# Substitutions in an antibody Fv modelled against ribonuclease P protein

The target was the ribonuclease P protein component from Actinomycetota, possibly a single domain of it.

Target sequence: MTTIWRIRDRATFVALRRSERRVRRGPITVTWAPGDPAEPPRVAYAIGKHVGGATVRNRVRRRMRAIIRDLERPLGPGAWLIGATPEVAKLSYGELKAVVAEAVGALDREQGGA

Starting Fv, with heavy chain (HC) and light chain (LC) each numbered sequentially: VH: EVQLVESGGGLVQPGRSLRLSCAASGFTFDDYAMHWARQVPGKGLEWVSGINWDADFIEYADSVKGRFAMSRDNAKNSLYLEMNSLRTEDTALYYCAKNLDEDDINFYGGMEVWGQGTTVTVSS VL: DIQMTQSPSSLSASVGDRVTITCRASQSIEGFLSWYQQKPGKAPKLLINSASTLQSGVPPWFSGSGSGTDFTLTISSLQPEDFATYYCQQDNKAPFTFGQGTKVEIK

This is the structural model for those sequences.
Amino acid sequence: MTTIWRIRDRATFVALRRSERRVRRGPITVTWAPGDPAEPPRVAYAIGKHVGGATVRNRVRRRMRAIIRDLERPLGPGAWLIGATPEVAKLSYGELKAVVAEAVGALDREQGGA
Amino acid sequence: EVQLVESGGGLVQPGRSLRLSCAASGFTFDDYAMHWARQVPGKGLEWVSGINWDADFIEYADSVKGRFAMSRDNAKNSLYLEMNSLRTEDTALYYCAKNLDEDDINFYGGMEVWGQGTTVTVSS
Amino acid sequence: DIQMTQSPSSLSASVGDRVTITCRASQSIEGFLSWYQQKPGKAPKLLINSASTLQSGVPPWFSGSGSGTDFTLTISSLQPEDFATYYCQQDNKAPFTFGQGTKVEIK
């Protein structure tokens, strides 16, 4: 079971918003910013009102949390922001899982050149 | 105009409970995080708690953690603070406040608009 | 928790004076500090967010500066309406603690 912490400080969110380390796959955007490499990854989910009503947003967020915790290749250190467009609500769980895994994996490859 | 109106304060004995409400108008309530703060008359400000726009992230000051529960009802444009196991040191004027930023994942930023407060007195 | 210490606790000043209030955080809050003004019997009013950003309708003789742990609110020419208590608050990391306040009184 992968340990994942919440992002709990404003400085980290500002770093994520300014980061160029960003990948989009279908309705999913993943952004990364450096953190303490000795700490577990920190994750936040940017599932705003544009995605749908409260019930839809809560369902999407719960599904994303489950997917992120169970990734075959766990998240690396640092801060991760997972965002979505409205089309995310149309995906099945399996489709969402595949897209999230692909987005995270693509971003890891872009970071991990050395 | 943004308006926040607190209610539900009163005089209670130590160990009892109160529920405060804050009615919001003049803005899209579910775009914003909300805060509670308090102030003992003649004393400084204390941040009490904050809740993000959809209530999936709630934080408390150490002095109230485990005793107070913050909630919101976005359909009613209302914010709540359930205060349990009240102590004399909880005596204060309680404010609700609207967060400056409409950040959909956190409640950082300044407390932009404040209500006028509702008084809670905890005394024997 | 992050402790916020204001200095001075109170000061007396005359209209037209330059007033400086400092706020120190017990650990870095980068630039995530707000300043509030409170007059007796009124709710606090947000003056400055993110250390230096003046809020709409705040007079131009208010300014803020600082980063890391040391922050300053400056009133370049004190006006009669500026006699009040001023609070800093960090919003980097919950709990979002306030300083103890600085009362600015007429001399």

All structures and binding outcomes below were computed rather than measured.

## LC K93R

LC K93, in CDR-L3, rested against target D9. Swapping in arginine gave a much stronger predicted binder than the starting design, and this mutant became the template. LC R93 formed a salt bridge with D9, despite lying near the like charge of target R8. Its longer reach and broad guanidinium group probably suited the carboxylate better than lysine did. Contacts also shifted in CDR-H2, where HC D54 gained a salt bridge to target R57 and HC E59 exchanged target R8 for R6.

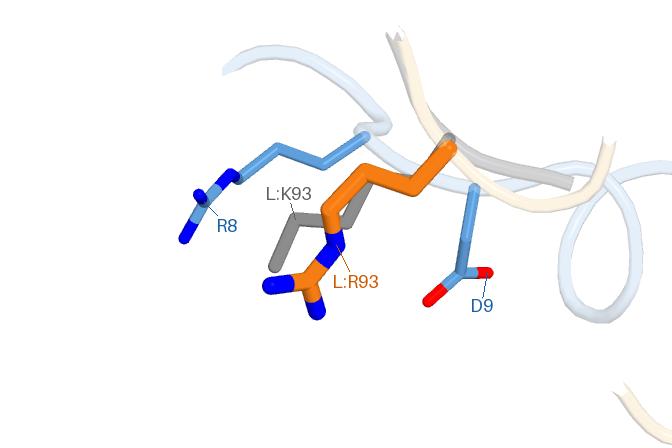
LC K93R beside target R8 and D9, with the old side chain in gray, the new one in orange and target residues in blue. Throughout, dashed lines are the polar contacts of just the one model drawn; the text counts only contacts that most of the models share.

## HC Y108P and G109D

In CDR-H3, HC Y108 hydrogen-bonded to the backbone of target R8 and lay against D9, R10 and F13, while HC G109 grazed R10. With both substitutions included, the binder was predicted to fall far short of the template. No reliable pose emerged. Losing the tyrosine's contacts could have been responsible, as could constraining the loop by adding proline and removing glycine.

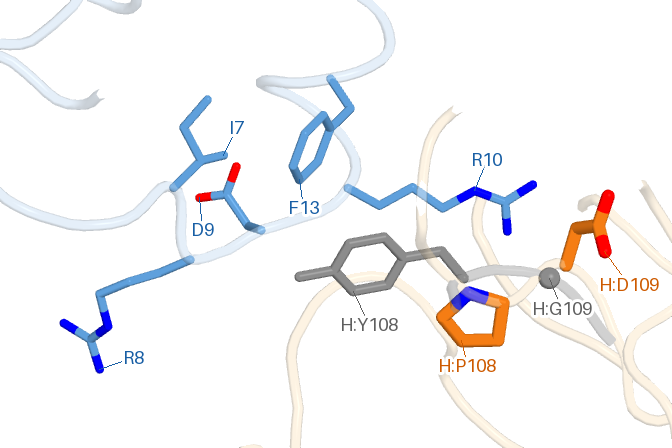
HC Y108P and G109D, laid onto the template's pose, with target I7, R8, D9, R10 and F13.

## HC D56Y and D103Q

HC D56, in CDR-H2, formed a salt bridge with target R61, and HC D103, in CDR-H3, formed one with target R17. The substitutions severely compromised predicted affinity. HC Y56 still touched R61 and hydrogen-bonded to target R65, but HC Q103 found no stable partner. Neutral groups were probably poor replacements for carboxylates facing arginines, although the cost could not be divided between the sites.

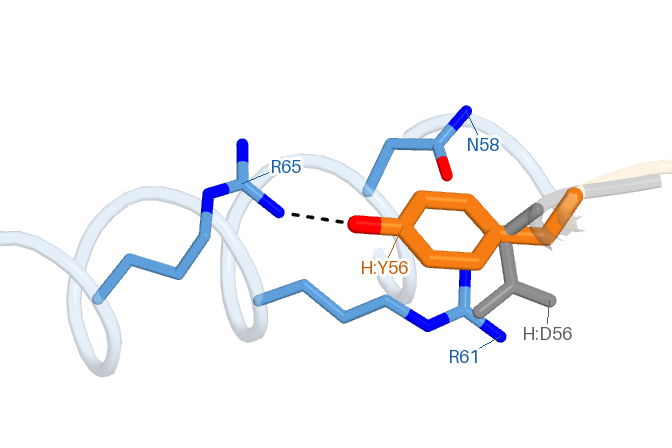
HC D56Y near target N58, R61 and R65.

## HC Y108L and LC R93F

HC Y108 covered target R8 to R10 and F13, and LC R93 paired with D9. Swapping in leucine and phenylalanine left a far weaker predicted binder than the template. The complex could not be modelled with confidence. Neither new side chain could supply its predecessor's polar interaction, which may have loosened the hold on this target loop.

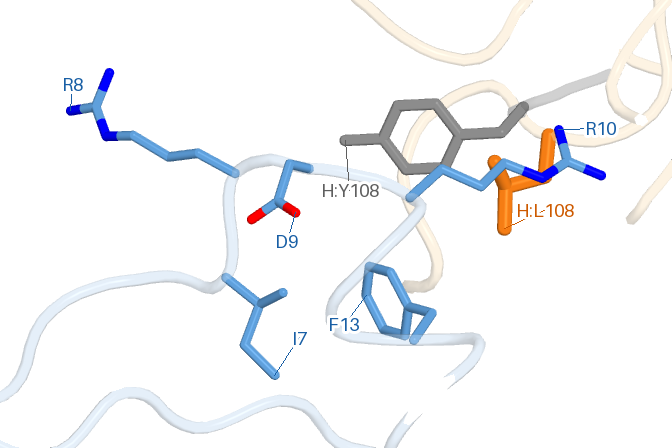
HC Y108L with target I7, R8, D9, R10 and F13.

## HC I58A

HC I58, in CDR-H2, made only glancing contact with target R6. With alanine there, the binder was expected to underperform the template by a wide margin. HC A58 had no persistent target contact, and small shifts elsewhere did not explain so large a loss. The isoleucine may have supported the conformation of its own loop.

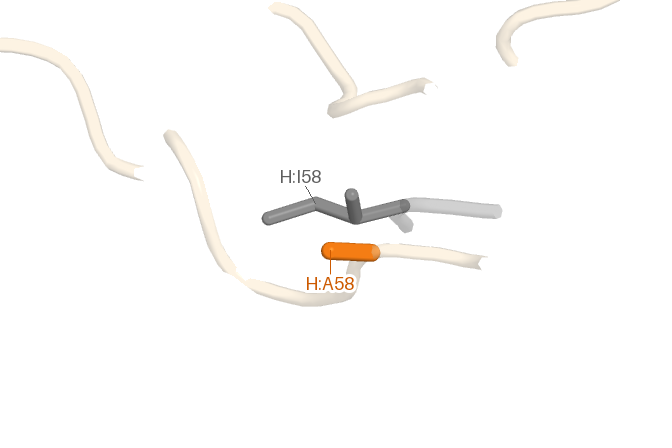
HC I58A, with no target residue close enough to be drawn.

## HC D56Y and F57L

HC D56 was paired with target R61, while its neighbour HC F57 brushed target R6, I7 and F13. The substitutions sharply reduced predicted affinity, and the template was kept. HC Y56 lay against R61 and hydrogen-bonded to the backbone of target Y45, whereas HC L57 only skimmed R6. The lost salt bridge was a plausible cause shared with the earlier D56Y mutant, but that substitution was never tested alone.

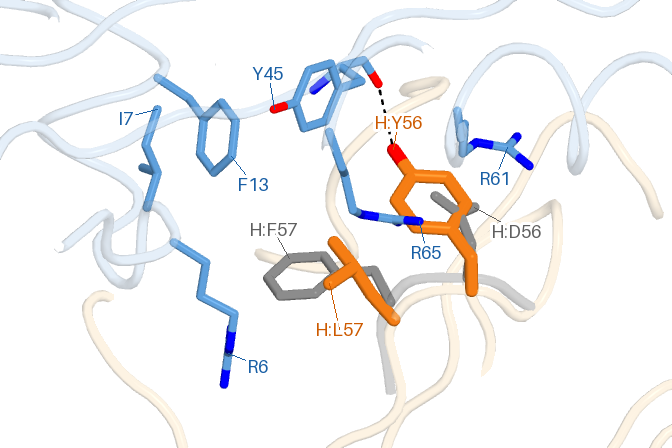
HC D56Y and F57L among target R6, I7, F13, Y45, R61 and R65.

## HC F57W and D104Q

HC F57 lightly touched target R6, I7 and F13, and HC D104, in CDR-H3, scarcely reached target G48. Swapping in tryptophan and glutamine produced a stronger predicted binder, which became the template with LC R93 retained. HC W57 settled against F13, while HC Q104 lay along G48 and K49 and hydrogen-bonded to the K49 backbone. The larger ring and longer amide side chain appeared to close gaps at the interface, though neither could be credited separately. HC D101 also gained a salt bridge to target R10.

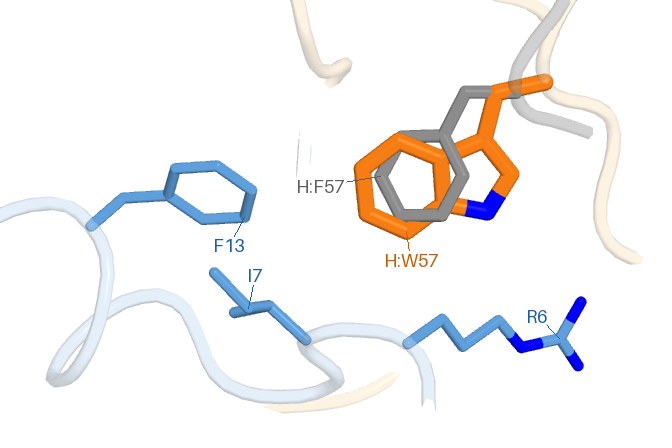
HC F57W beside target R6, I7 and F13.

## HC D30N and G109Y

HC D30, in CDR-H1, formed a salt bridge with target K49, and HC G109 sat at the edge of target R10. Carrying both substitutions, the binder was predicted to trail the new template badly. HC N30 only grazed K49, and HC Q104 lost its hold on that lysine. HC Y109 pressed against R10, but the bridge from HC D101 disappeared. Charge removal at one site and crowding at the other were both plausible causes.

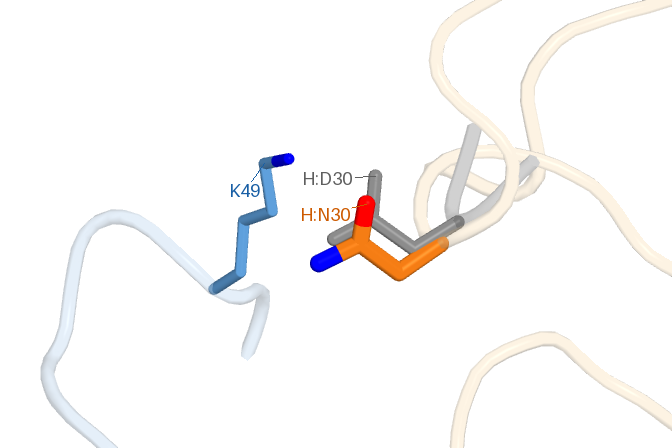
HC D30N beside target K49.

## HC D54E and Q104M

HC D54 bridged target R57 and R61, while HC Q104 engaged G48 and K49. These substitutions greatly lowered predicted affinity relative to the template. HC E54 preserved the salt bridges, and HC M104 still touched K49 but lost the G48 contact and the backbone hydrogen bond. HC I105 also parted from target L81. Methionine's lack of an amide offered the simplest explanation, although the longer glutamate might also have displaced the binder.

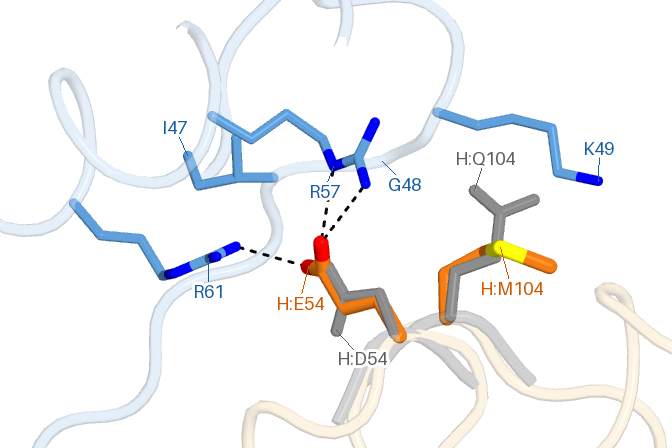
HC D54E and Q104M with target I47, G48, K49, R57 and R61.

## HC T28H and Y108L

HC T28, in CDR-H1, made marginal contact with target K49, whereas HC Y108 was extensively engaged with R8 to R10 and F13. Swapping in histidine and leucine made the predicted binder much weaker than the template. HC H28 had no steady partner, and HC L108 retained only R10. Because the tyrosine had contributed far more contact than the threonine, its loss was the likelier cause.

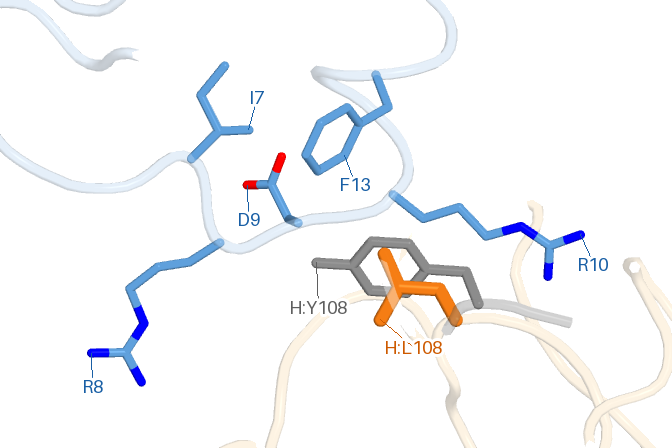
HC Y108L against target I7, R8, D9, R10 and F13.

## HC N106D and LC N92H

HC N106, in CDR-H3, just reached target F13. LC N92, in CDR-L3, touched D9 and hydrogen-bonded to the backbone of target R10 and A11. With both substitutions present, the binder was expected to perform far below the template. HC D106 gained a salt bridge to target R17. LC H92 kept its main-chain bond to R10 but lost the other hydrogen bonds, suggesting that imidazole could not reproduce the geometry of the asparagine amide.

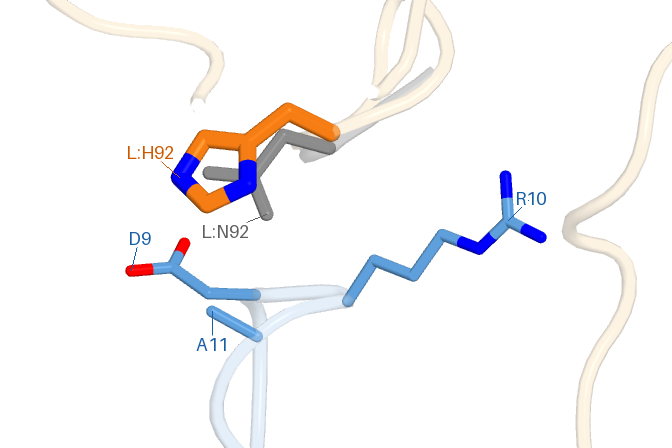
LC N92H beside target D9, R10 and A11.

## HC I105F and LC D91Y

HC I105, in CDR-H3, occupied a hydrophobic patch formed by target F13, A46 and L81, and LC D91 formed a salt bridge with R10. The substitutions cut predicted affinity to well below that of the template. HC F105 kept only A46, LC Y91 touched R10 without pairing with its charge, and HC Q104 lost its contacts. The rigid phenyl ring may have fitted the patch poorly, but the missing salt bridge could equally have mattered.

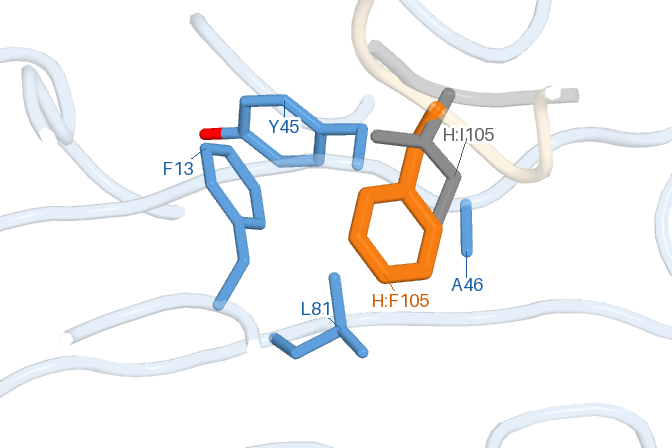
HC I105F with target F13, Y45, A46 and L81.

## LC R93L

LC R93 lay against target R8 and formed a salt bridge with D9. Swapping in leucine alone yielded a far weaker predicted binder than the template. LC L93 touched both residues without any charge pairing, and the links from HC D101 to target R10 and HC Q104 to target K49 were lost. Together with the lysine comparison, this suggested that the bridge to D9 mattered more than simple contact and outweighed any repulsion from R8.

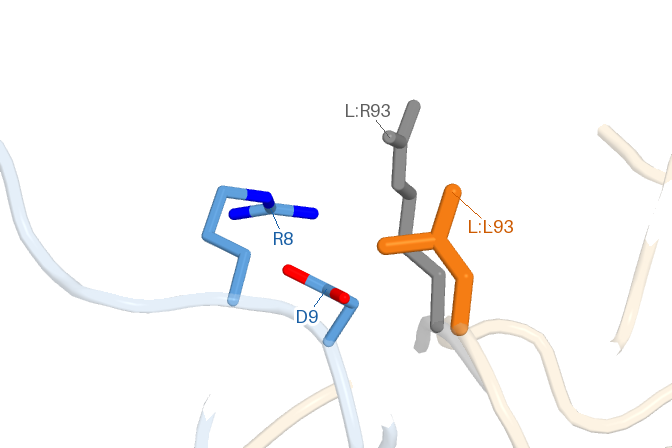
LC R93L beside target R8 and D9.

## HC N106F and Y108Q

HC N106 made slight contact with target F13, while HC Y108 spanned R8 to R10 and F13. With phenylalanine and glutamine in their places, the binder was predicted to lag far behind the template. HC F106 took over the surface the tyrosine had covered, and HC Q108 only brushed target R10 and R17. The hydrogen bond to the R8 backbone was not replaced, and other polar links to target R10 and K49 were lost. A nearby aromatic ring was apparently not enough.

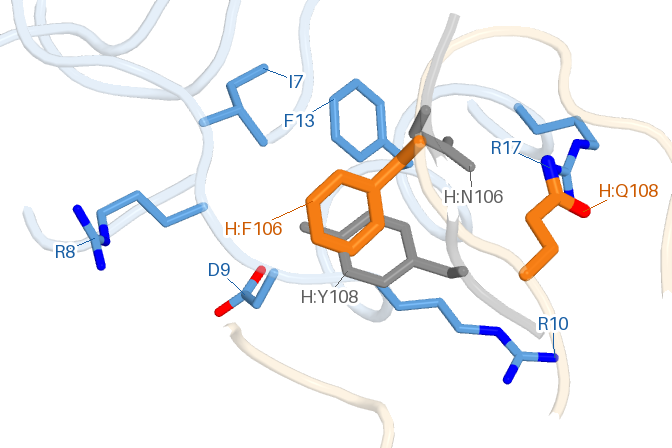
HC N106F and Y108Q among target I7, R8, D9, R10, F13 and R17.

## The resulting design

The best design carried LC K93R, HC F57W and HC D104Q. It had a confidently modelled interface and was predicted to bind far better than the starting Fv.

Final sequence: VH: EVQLVESGGGLVQPGRSLRLSCAASGFTFDDYAMHWARQVPGKGLEWVSGINWDADWIEYADSVKGRFAMSRDNAKNSLYLEMNSLRTEDTALYYCAKNLDEDQINFYGGMEVWGQGTTVTVSS VL: DIQMTQSPSSLSASVGDRVTITCRASQSIEGFLSWYQQKPGKAPKLLINSASTLQSGVPPWFSGSGSGTDFTLTISSLQPEDFATYYCQQDNRAPFTFGQGTKVEIK

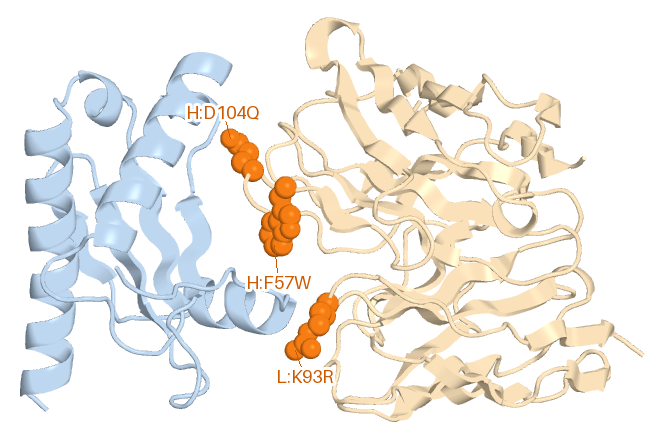
The final complex, with the target in pale blue, the binder in pale orange and side chains that differ from the start as orange spheres.

## What the predictions favored against this target

The predictions favored acidic side chains facing the target's basic surface: HC D30 and D31 at K49, HC D54 and D56 around R57 and R61, HC E59 at R6, and HC D101 and LC D91 at R10. Target D9 instead called for arginine at LC 93, the best-isolated preference.

Around target F13, the favored design placed tryptophan at HC 57, isoleucine at HC 105 and tyrosine at HC 108, while LC F32 covered R10, A11 and V14. Exposed target backbone was met by the hydrogen-bonding side chains of HC Q104, HC Y108 and LC N92.

The predictions argued against trading salt bridges or backbone hydrogen bonds for nonpolar contact, replacing HC Y108 or G109, and trimming HC I58 despite its slight contact. Apart from those at LC 93 and HC 58, the substitutions were tested in pairs, so their individual effects remained inferences.